The target is prephenate dehydratase.

Target sequence: MNEIGRPDNDDRGGRTAFQGAPGAFSHEACVELRPWDEHVPFETFAEAIEAVKSGACDCALIPVENSTIGAVEPAATLVASAKLEQVADVWRPIQIALMALDGVEIGEIRTVSSHPVALRQCAGKLAAMGVEVVEAFDTAGAARAVAEGGDRSHAALAPLAAAEVYGLSVLRHDLQDSTENRTRFVLLARAAA

Starting minibinder: SERERRVLRAIERFLEYFEKFAATGNYDASELRRAFRKFESFLEAVERGSLSPEDFELFMALF

A model of the two together, with the target as the first chain:
């Protein structure tokens, strides 16, 4: 169980802020780590953190380090100066799923699209599938394009959360070739009393 | 200056990225707006020296 920071109060779900688009990697992190919460997207790390300070959200899940990039700026600096309590600190591997229109079988897929980085992270498994790869502007956008396009032979690689956001079916989990690319998230909340 | 070179390299990476996808039209207005907001944050970090221009693709993909 990768869940973190479960609240004591069972009478209502909380609100977890994150920076990014619905269906992006930070959204998937919220879905996995805080499944009981509403997950609220913000355009910037600063806005997500401010939502906790103002009480609009109960906590924020913020990426602060990545194994390849190092410190995730400006997030790491904002977290350090936020004057909020870090109630959890976890590393997660990059997790990428294959998704398509409802009822599609994996053998029907001829084309897979995603951001170039996501395609490279899955290159070995994609080669084994024998599909054509197409670069897309971003991962959640590739999932949106599959959902809107109606082409049953086209699939997207994206974080698992994108499938629910866009009403797609997951054909395979964990398409990433390795777990060496990892992101460290911290959970921020207002300090108790 | 080294700061200016880092900033110029980051801008070049973004222009190459945008140019690659501009003709396709496979993005909507909100996706584009978010990409500019992300790049703005990335550029500030590169200017301060806390990220490298070489981190561009991974940063844009993951965050």
């Amino acid at each position: 169980m990768n869940e973190i920071g479960r609240p004591d109060n069972d009478d209502r779900g909380g609100r977890t802020a994150f920076q990014g688009a619905p269906g992006a990697f930070s959204h998937e992190a919220c879905v996995e780590l805080r499944p009981w919460d509403e997950h609220v997207p913000f355009e910037t790390f600063a806005e997500a953190i401010e939502a906790v300070k103002s009480g609009a959200c109960d906590c924020a899940l913020i990426p602060v380090e990545n194994s390849t990039i190092g410190a995730v700026e400006p997030a790491a600096t904002l977290v350090a100066s936020a004057k909020l309590e870090q109630v959890a600190d976890v590393w997660r591997p990059i997790q990428i799923a294959l998704m398509a229109l409802d009822g599609v079988e994996i053998g029907e897929i001829r084309t897979v699209s995603s951001h170039p980085v996501a395609l490279r992270q899955c290159a070995g498994k994609l080669a084994a599938m024998g599909v054509e790869v197409v670069e897309a502007f971003d991962t959640a956008g590739a999932a949106r394009a599959v959902a809107e396009g109606g082409d049953r032979s086209h699939a997207a690689l994206a974080p698992l959360a994108a499938a629910e956001v866009y009403g797609l079916s997951v054909l395979r989990h964990d398409l990433q070739d390795s777990t060496e690319n990892r992101t460290r998230f911290v959970l921020l909340a207002r300090a108790a009393a | 200056s080294e700061r200016e070179r880092r900033v110029l390299r980051a801008i070049e990476r973004f222009l190459e990225y945008f140019e690659k996808f501009a003709a396709t039209g496979n993005y909507d207005a909100s996706e584009l707006r978010r990409a500019f907001r992300k790049f703005e944050s990335f550029l500030e970090a590169v200017e301060r020296g806390s990220l490298s221009p070489e981190d561009f693709e991974l940063f844009m993909a993951l965050f």

Nothing here has been measured in an assay: every structure and every effect on binding is a model's prediction.

What happens if we change the binder's tyrosine 17 to glutamine and phenylalanine 21 to methionine, both in helix 1?

Result: The design ranks far worse than the start. Tyr17 lies against the target's His115 and Phe137 and hydrogen-bonds to the Phe137 backbone, whereas glutamine only grazes His115 and Pro116. Met21 keeps the target's Glu135, Ala136 and Phe137 but loses Pro116. Flexible chains probably cover this patch less well than rings. The start remains the parent sequence, which is replaced only when a variant outranks it.

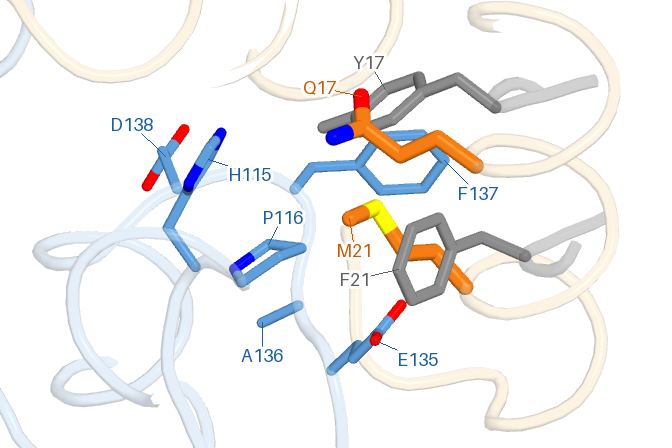
Tyrosine 17 to glutamine and phenylalanine 21 to methionine near target His115, Pro116 and Phe137, with old side chains gray, new ones orange and target residues blue. The close-ups each come from a single predicted structure, whose polar contacts are dashed; only those that persist from model to model count as bonds in the text.

Suppose phenylalanine 21 to methionine comes instead with glutamate 57 to aspartate and leucine 58 to isoleucine in helix 3?

Result: This variant is predicted to bind much more weakly. In the parent sequence, Glu57 forms a salt bridge with the target's Arg120, and Leu58 rests on its Thr68 and Ile69. The substitutions look conservative, yet the variant cannot be placed reliably on the target, so its contacts offer no explanation.

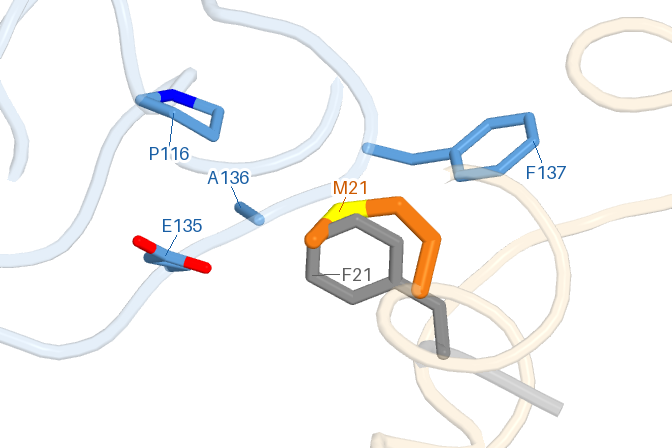
Phenylalanine 21 to methionine beside target Pro116, Glu135, Ala136 and Phe137.

How does the binder respond to phenylalanine 21 to glycine, tyrosine 27 to methionine and glutamate 31 to leucine?

Result: It is far inferior by the score, and its position becomes uncertain. Glycine removes a ring that meets the target's Phe137 and may also loosen helix 1. Loop residue Tyr27 touches the same phenylalanine, while leucine in helix 2 cannot reproduce Glu31's salt bridge to the target's Arg144. Any of these could contribute.

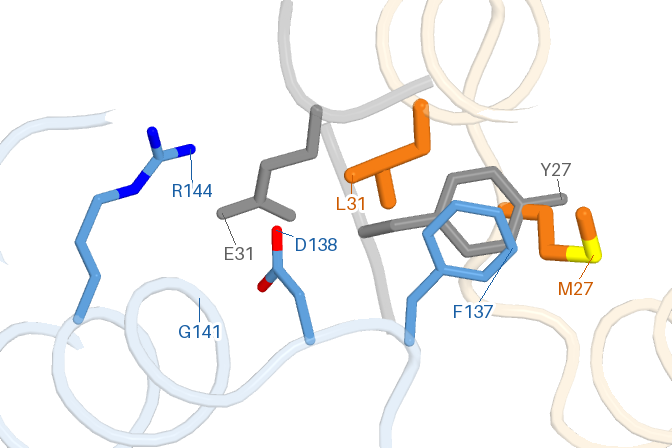
Glutamate 31 to leucine and tyrosine 27 to methionine near target Phe137, Asp138 and Arg144.

What about lysine 38 to alanine in helix 2 with phenylalanine 59 to tyrosine in helix 3?

Result: The modelled interface deteriorates sharply. Both original residues only brush the target. Ala38 makes no lasting contact, and Tyr59 gains a hydrogen bond to the backbone of target Glu73. Elsewhere, though, the binder's Leu62 trades target Phe25 and Ile94 for Asn66, and its Phe63 loses a backbone hydrogen bond to target Gln19. That rearrangement may cost more than the new bond repays.

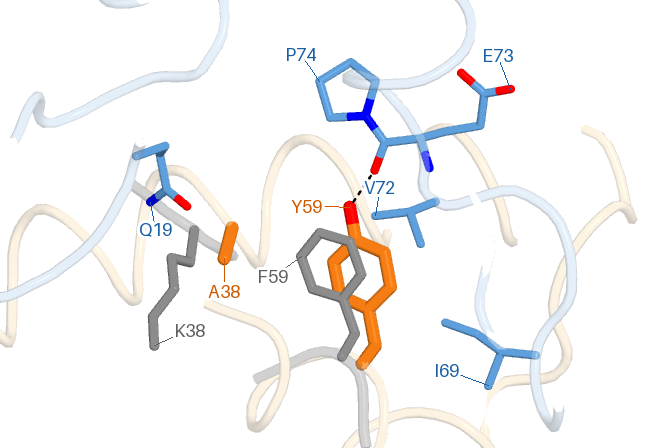
Phenylalanine 59 to tyrosine and lysine 38 to alanine near target Gln19, Val72 and Glu73.

What follows from tyrosine 17 to phenylalanine, together with asparagine 26 to aspartate in the first loop?

Result: The pair is expected to reduce affinity greatly, and no dependable structure of the complex emerges. Phenylalanine keeps the ring but lacks the hydroxyl that bonds to the backbone of target Phe137. That loss is a plausible cause, although the step also adds a charge where Asn26 skims the target's Phe137 and Arg144.

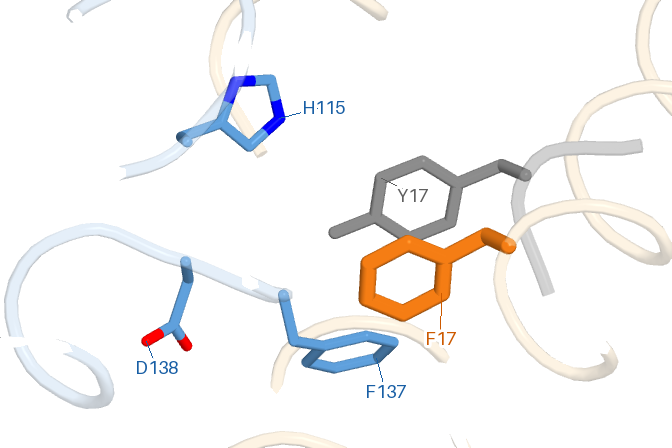
Tyrosine 17 to phenylalanine, overlaid on the parent's pose, near target His115, Phe137 and Asp138.

Where do tyrosine 27 to glutamate and arginine 37 to threonine take us?

Result: To a design that ranks far worse, with no trustworthy placement. From helix 2, Arg37 forms salt bridges with the target's Glu43 and Glu47, which short, neutral threonine cannot do. Glutamate is also probably a poor substitute for a ring lying against target Phe137.

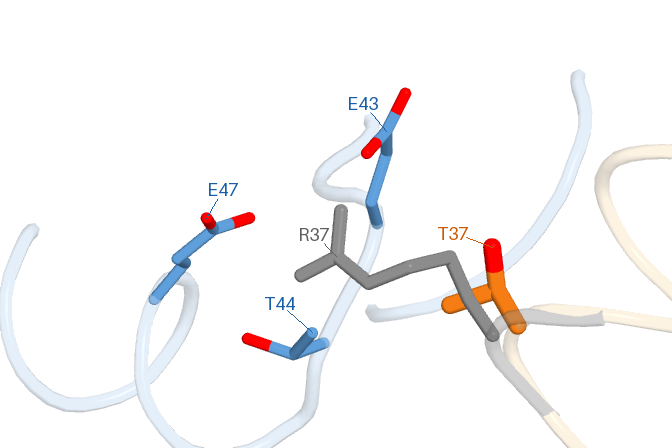
Arginine 37 to threonine, overlaid on the parent's pose, near target Glu43, Thr44 and Glu47.

And if one step combines arginine 34 to leucine, leucine 58 to histidine and leucine 62 to tyrosine?

Result: Predicted binding is much weaker, and the arrangement of the complex is unresolved. In the parent sequence, Arg34 of helix 2 touches target Ala21. In helix 3, Leu58 meets target Thr68 and Ile69, and Leu62 meets Phe25 and Ile94. These largely nonpolar sites may not accommodate polar rings.

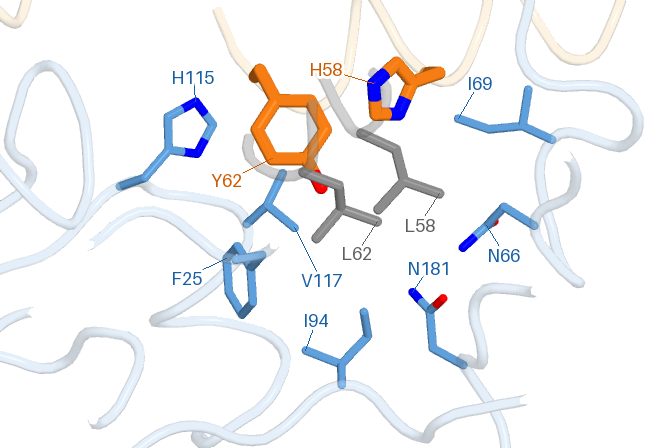
Leucine 58 to histidine and leucine 62 to tyrosine, overlaid on the parent's pose, near target Phe25, Ile69 and Ile94.

What do you expect from serine 41 to glutamate in helix 2 and alanine 61 to glycine in helix 3?

Result: The design is predicted to bind far more tightly. Ser41 rests only on the target's Pro74. Glu41 keeps that contact, reaches Thr44 and Phe45, and hydrogen-bonds to the backbone of Phe45 and Ala46. A carboxylate suits the exposed amide groups at the start of a target helix, which probably explains the gain. Gly61 has only faint contact with target His115 and Val117, where alanine sat, but its share cannot be separated. Both substitutions enter the parent sequence.

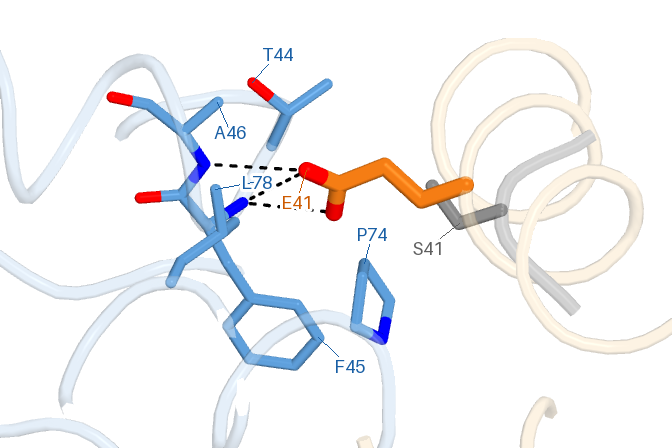
Serine 41 to glutamate beside target Thr44, Phe45, Ala46 and Pro74.

On this new background, how do tyrosine 17 to glutamate and lysine 38 to asparagine fare?

Result: The variant is far inferior by the score and cannot be positioned with confidence. Lys38 only grazes the target's Gln19 and Glu43, so suspicion falls mainly on losing Tyr17's ring and hydrogen bond at target Phe137.

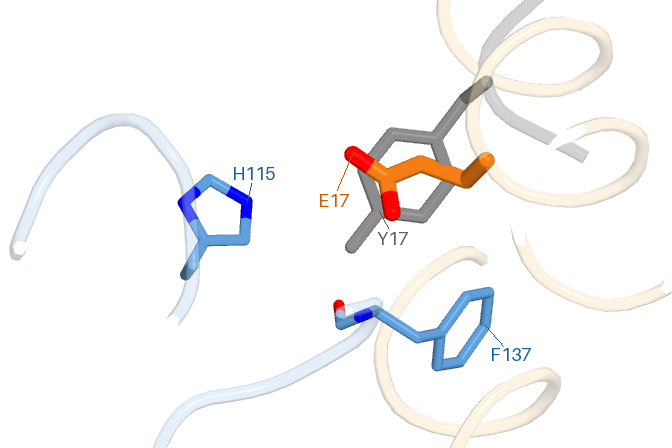
Tyrosine 17 to glutamate, overlaid on the parent's pose, near target His115 and Phe137.

What is the effect of aspartate 28 to phenylalanine in the first loop, paired with arginine 37 to lysine?

Result: The modelled interface deteriorates markedly. Phe28 touches the target's Arg144 and Glu148 but gives up the salt bridge to Arg144. Lys37 still pairs with target Glu43, though no longer with Glu47. Arginine's broad guanidinium group seems better able to span these acids, but either lost bridge could matter.

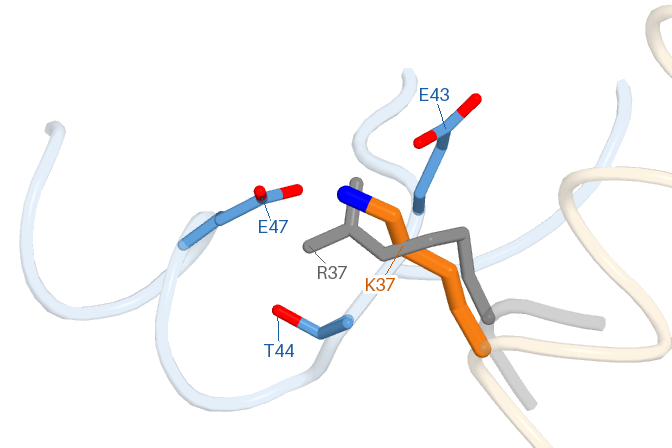
Arginine 37 to lysine near target Glu43, Thr44 and Glu47.

How would you rank tyrosine 17 to valine with glutamate 41 to methionine?

Result: It ranks far worse than the parent sequence. Val17 has no stable contact with the target, and the binder's neighbouring Phe21 loses target Pro116. Met41 still lies against the target's Phe45 and Pro74 but lacks glutamate's hydrogen bonds to the backbone. Both positions surrender polar interactions that nonpolar side chains apparently do not make up for.

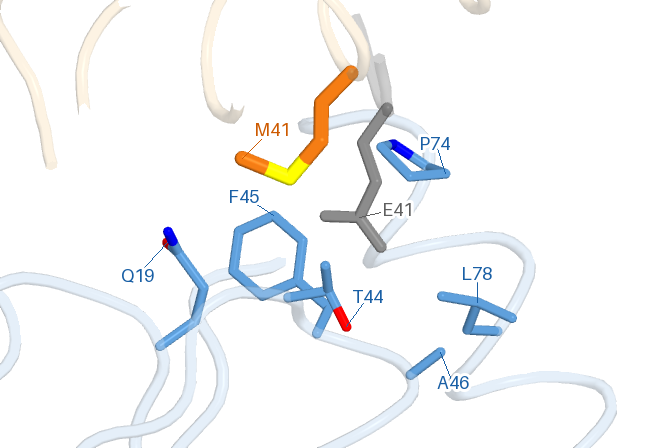
Glutamate 41 to methionine beside target Thr44, Phe45, Ala46 and Pro74.

What if we take tyrosine 27 to methionine, leucine 51 to methionine and glutamate 57 to aspartate together?

Result: This step is expected to enhance affinity. In the second loop, Leu51 meets only the target's Glu73, while the longer Met51 also reaches Ile69 and Val72. Met27 preserves contact with target Phe137, and the backbone of binder Asn26 gains a hydrogen bond to target Arg144. Asp57 loses the salt bridge to target Arg120, so the gains presumably outweigh it. The substitutions at 27 and 57 appeared earlier in much poorer designs, a warning against judging one substitution by its group. All three are carried forward.

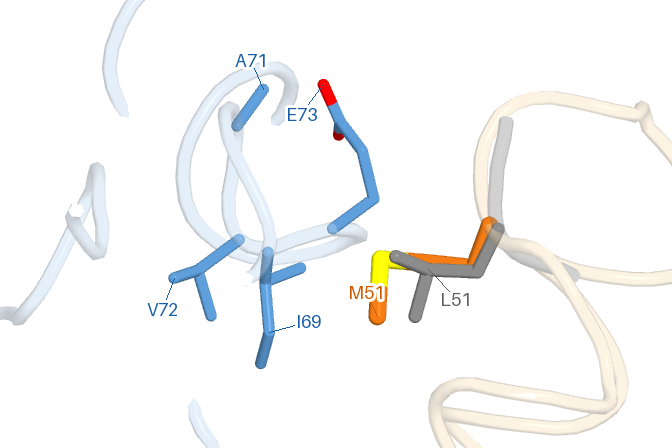
Leucine 51 to methionine near target Ile69, Val72 and Glu73.

Which way do arginine 37 to leucine and serine 50 to asparagine move the design?

Result: It is predicted to bind more weakly. Loop residue Asn50 touches the target's Glu73, as serine does. Leu37 stays against target Glu43 but loses Thr44 and the salt bridges to Glu43 and Glu47. Removing a positive charge from this acidic patch is the likelier cause.

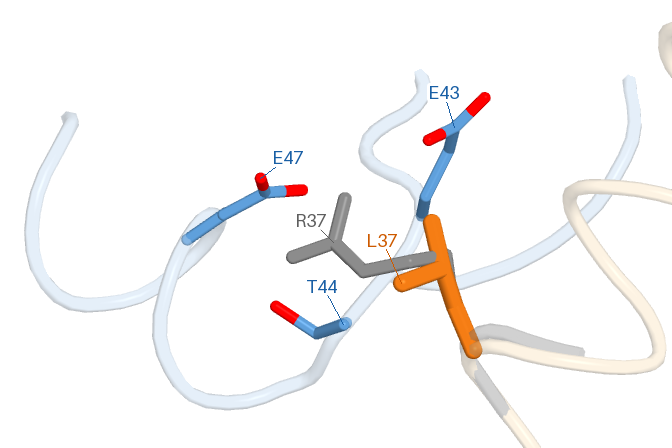
Arginine 37 to leucine near target Glu43, Thr44 and Glu47.

What comes of glutamate 41 to lysine alongside phenylalanine 63 to tryptophan at the binder's C-terminus?

Result: The combination is far inferior by the score, with no reliable bound structure. Lysine cannot accept the hydrogen bonds that Glu41 takes from the target's backbone. Tryptophan may also be too large for the space Phe63 occupies among target Pro63, Ile69, Val72 and Thr183.

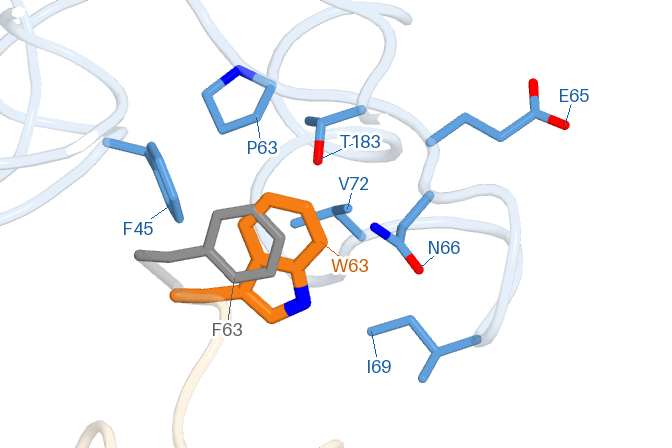
Phenylalanine 63 to tryptophan among target Pro63, Ile69, Val72 and Thr183.

How about arginine 33 to valine, leucine 62 to tryptophan and phenylalanine 63 to leucine?

Result: Together they are expected to reduce affinity substantially. Val33, in helix 2, gives up a salt bridge to the target's Glu43. Trp62 keeps leucine's partners, whereas Leu63 retains target Pro63 and Val72 but loses Ile69, Thr183 and its backbone hydrogen bond to Gln19. Leucine may underfill this site, or the bulky neighbour may displace it.

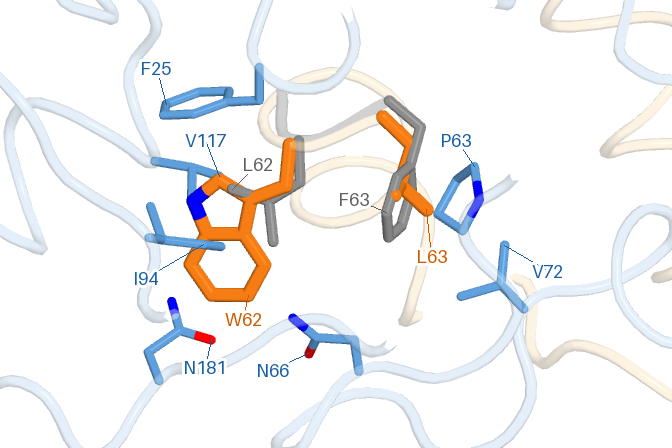
Leucine 62 to tryptophan and phenylalanine 63 to leucine near target Phe25, Pro63, Val72 and Ile94.

What do methionine 60 to leucine and leucine 62 to asparagine do in helix 3?

Result: The design ranks worse. Position 60 only skims the target's His115 with either side chain. Asn62 hydrogen-bonds to target Gln121 and Asn181 but abandons Phe25, Ile94 and Val117, while the backbone of binder Phe63 switches its bond from target Gln19 to Ser26. The new polar contacts apparently do not repay the lost hydrophobic ones.

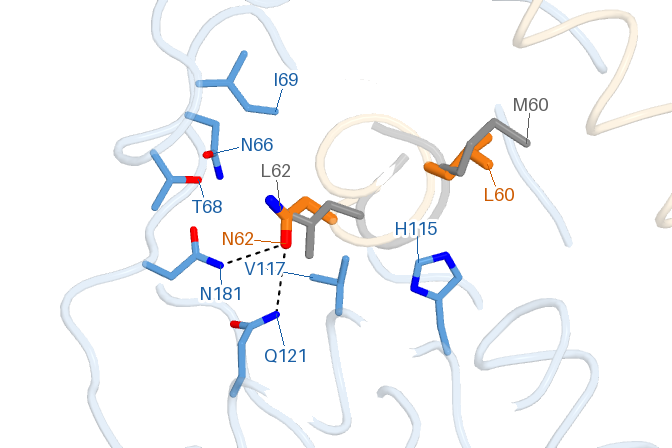
Leucine 62 to asparagine and methionine 60 to leucine near target His115, Val117, Gln121 and Asn181.

The best design overall comes from the twelfth step and is far superior to the start by the score, with a confidently predicted interface. It carries tyrosine 27 to methionine, serine 41 to glutamate, leucine 51 to methionine, glutamate 57 to aspartate and alanine 61 to glycine.

Final sequence: SERERRVLRAIERFLEYFEKFAATGNMDASELRRAFRKFEEFLEAVERGSMSPEDFDLFMGLF

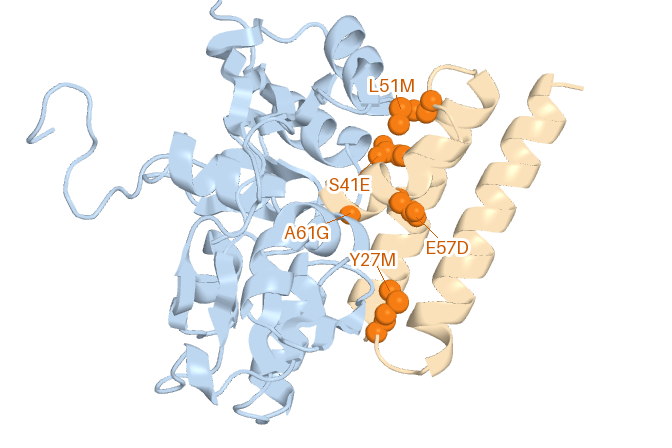
The whole final complex, with the target pale blue, the binder pale orange and the side chains that differ from the start as orange spheres.

What, then, does this target want from a binder? Every step changes several residues, so each preference is an inference. Around the target's Phe137, the predictions favor tyrosine at binder position 17, for its ring and hydroxyl, and phenylalanine at 21, with methionine or tyrosine at 27. They favor glutamate at 41 to accept hydrogen bonds from the backbone of target Phe45 and Ala46. They also favor matched charges: the binder's Asp28 and Glu31 facing target Arg144, and its Arg33 and Arg37 facing the acidic patch of Glu43 and Glu47. Toward the binder's C-terminus they favor well-fitted nonpolar side chains, with Met51 and Leu58 against target Ile69, Leu62 against Phe25 and Ile94, and Phe63 against Pro63 and Val72.

The predictions disfavor removing the helix 1 rings, replacing Arg37 even with lysine, giving up the carboxylate at 41, and changing the size or polarity of positions 62 and 63, even when the change brings new hydrogen bonds.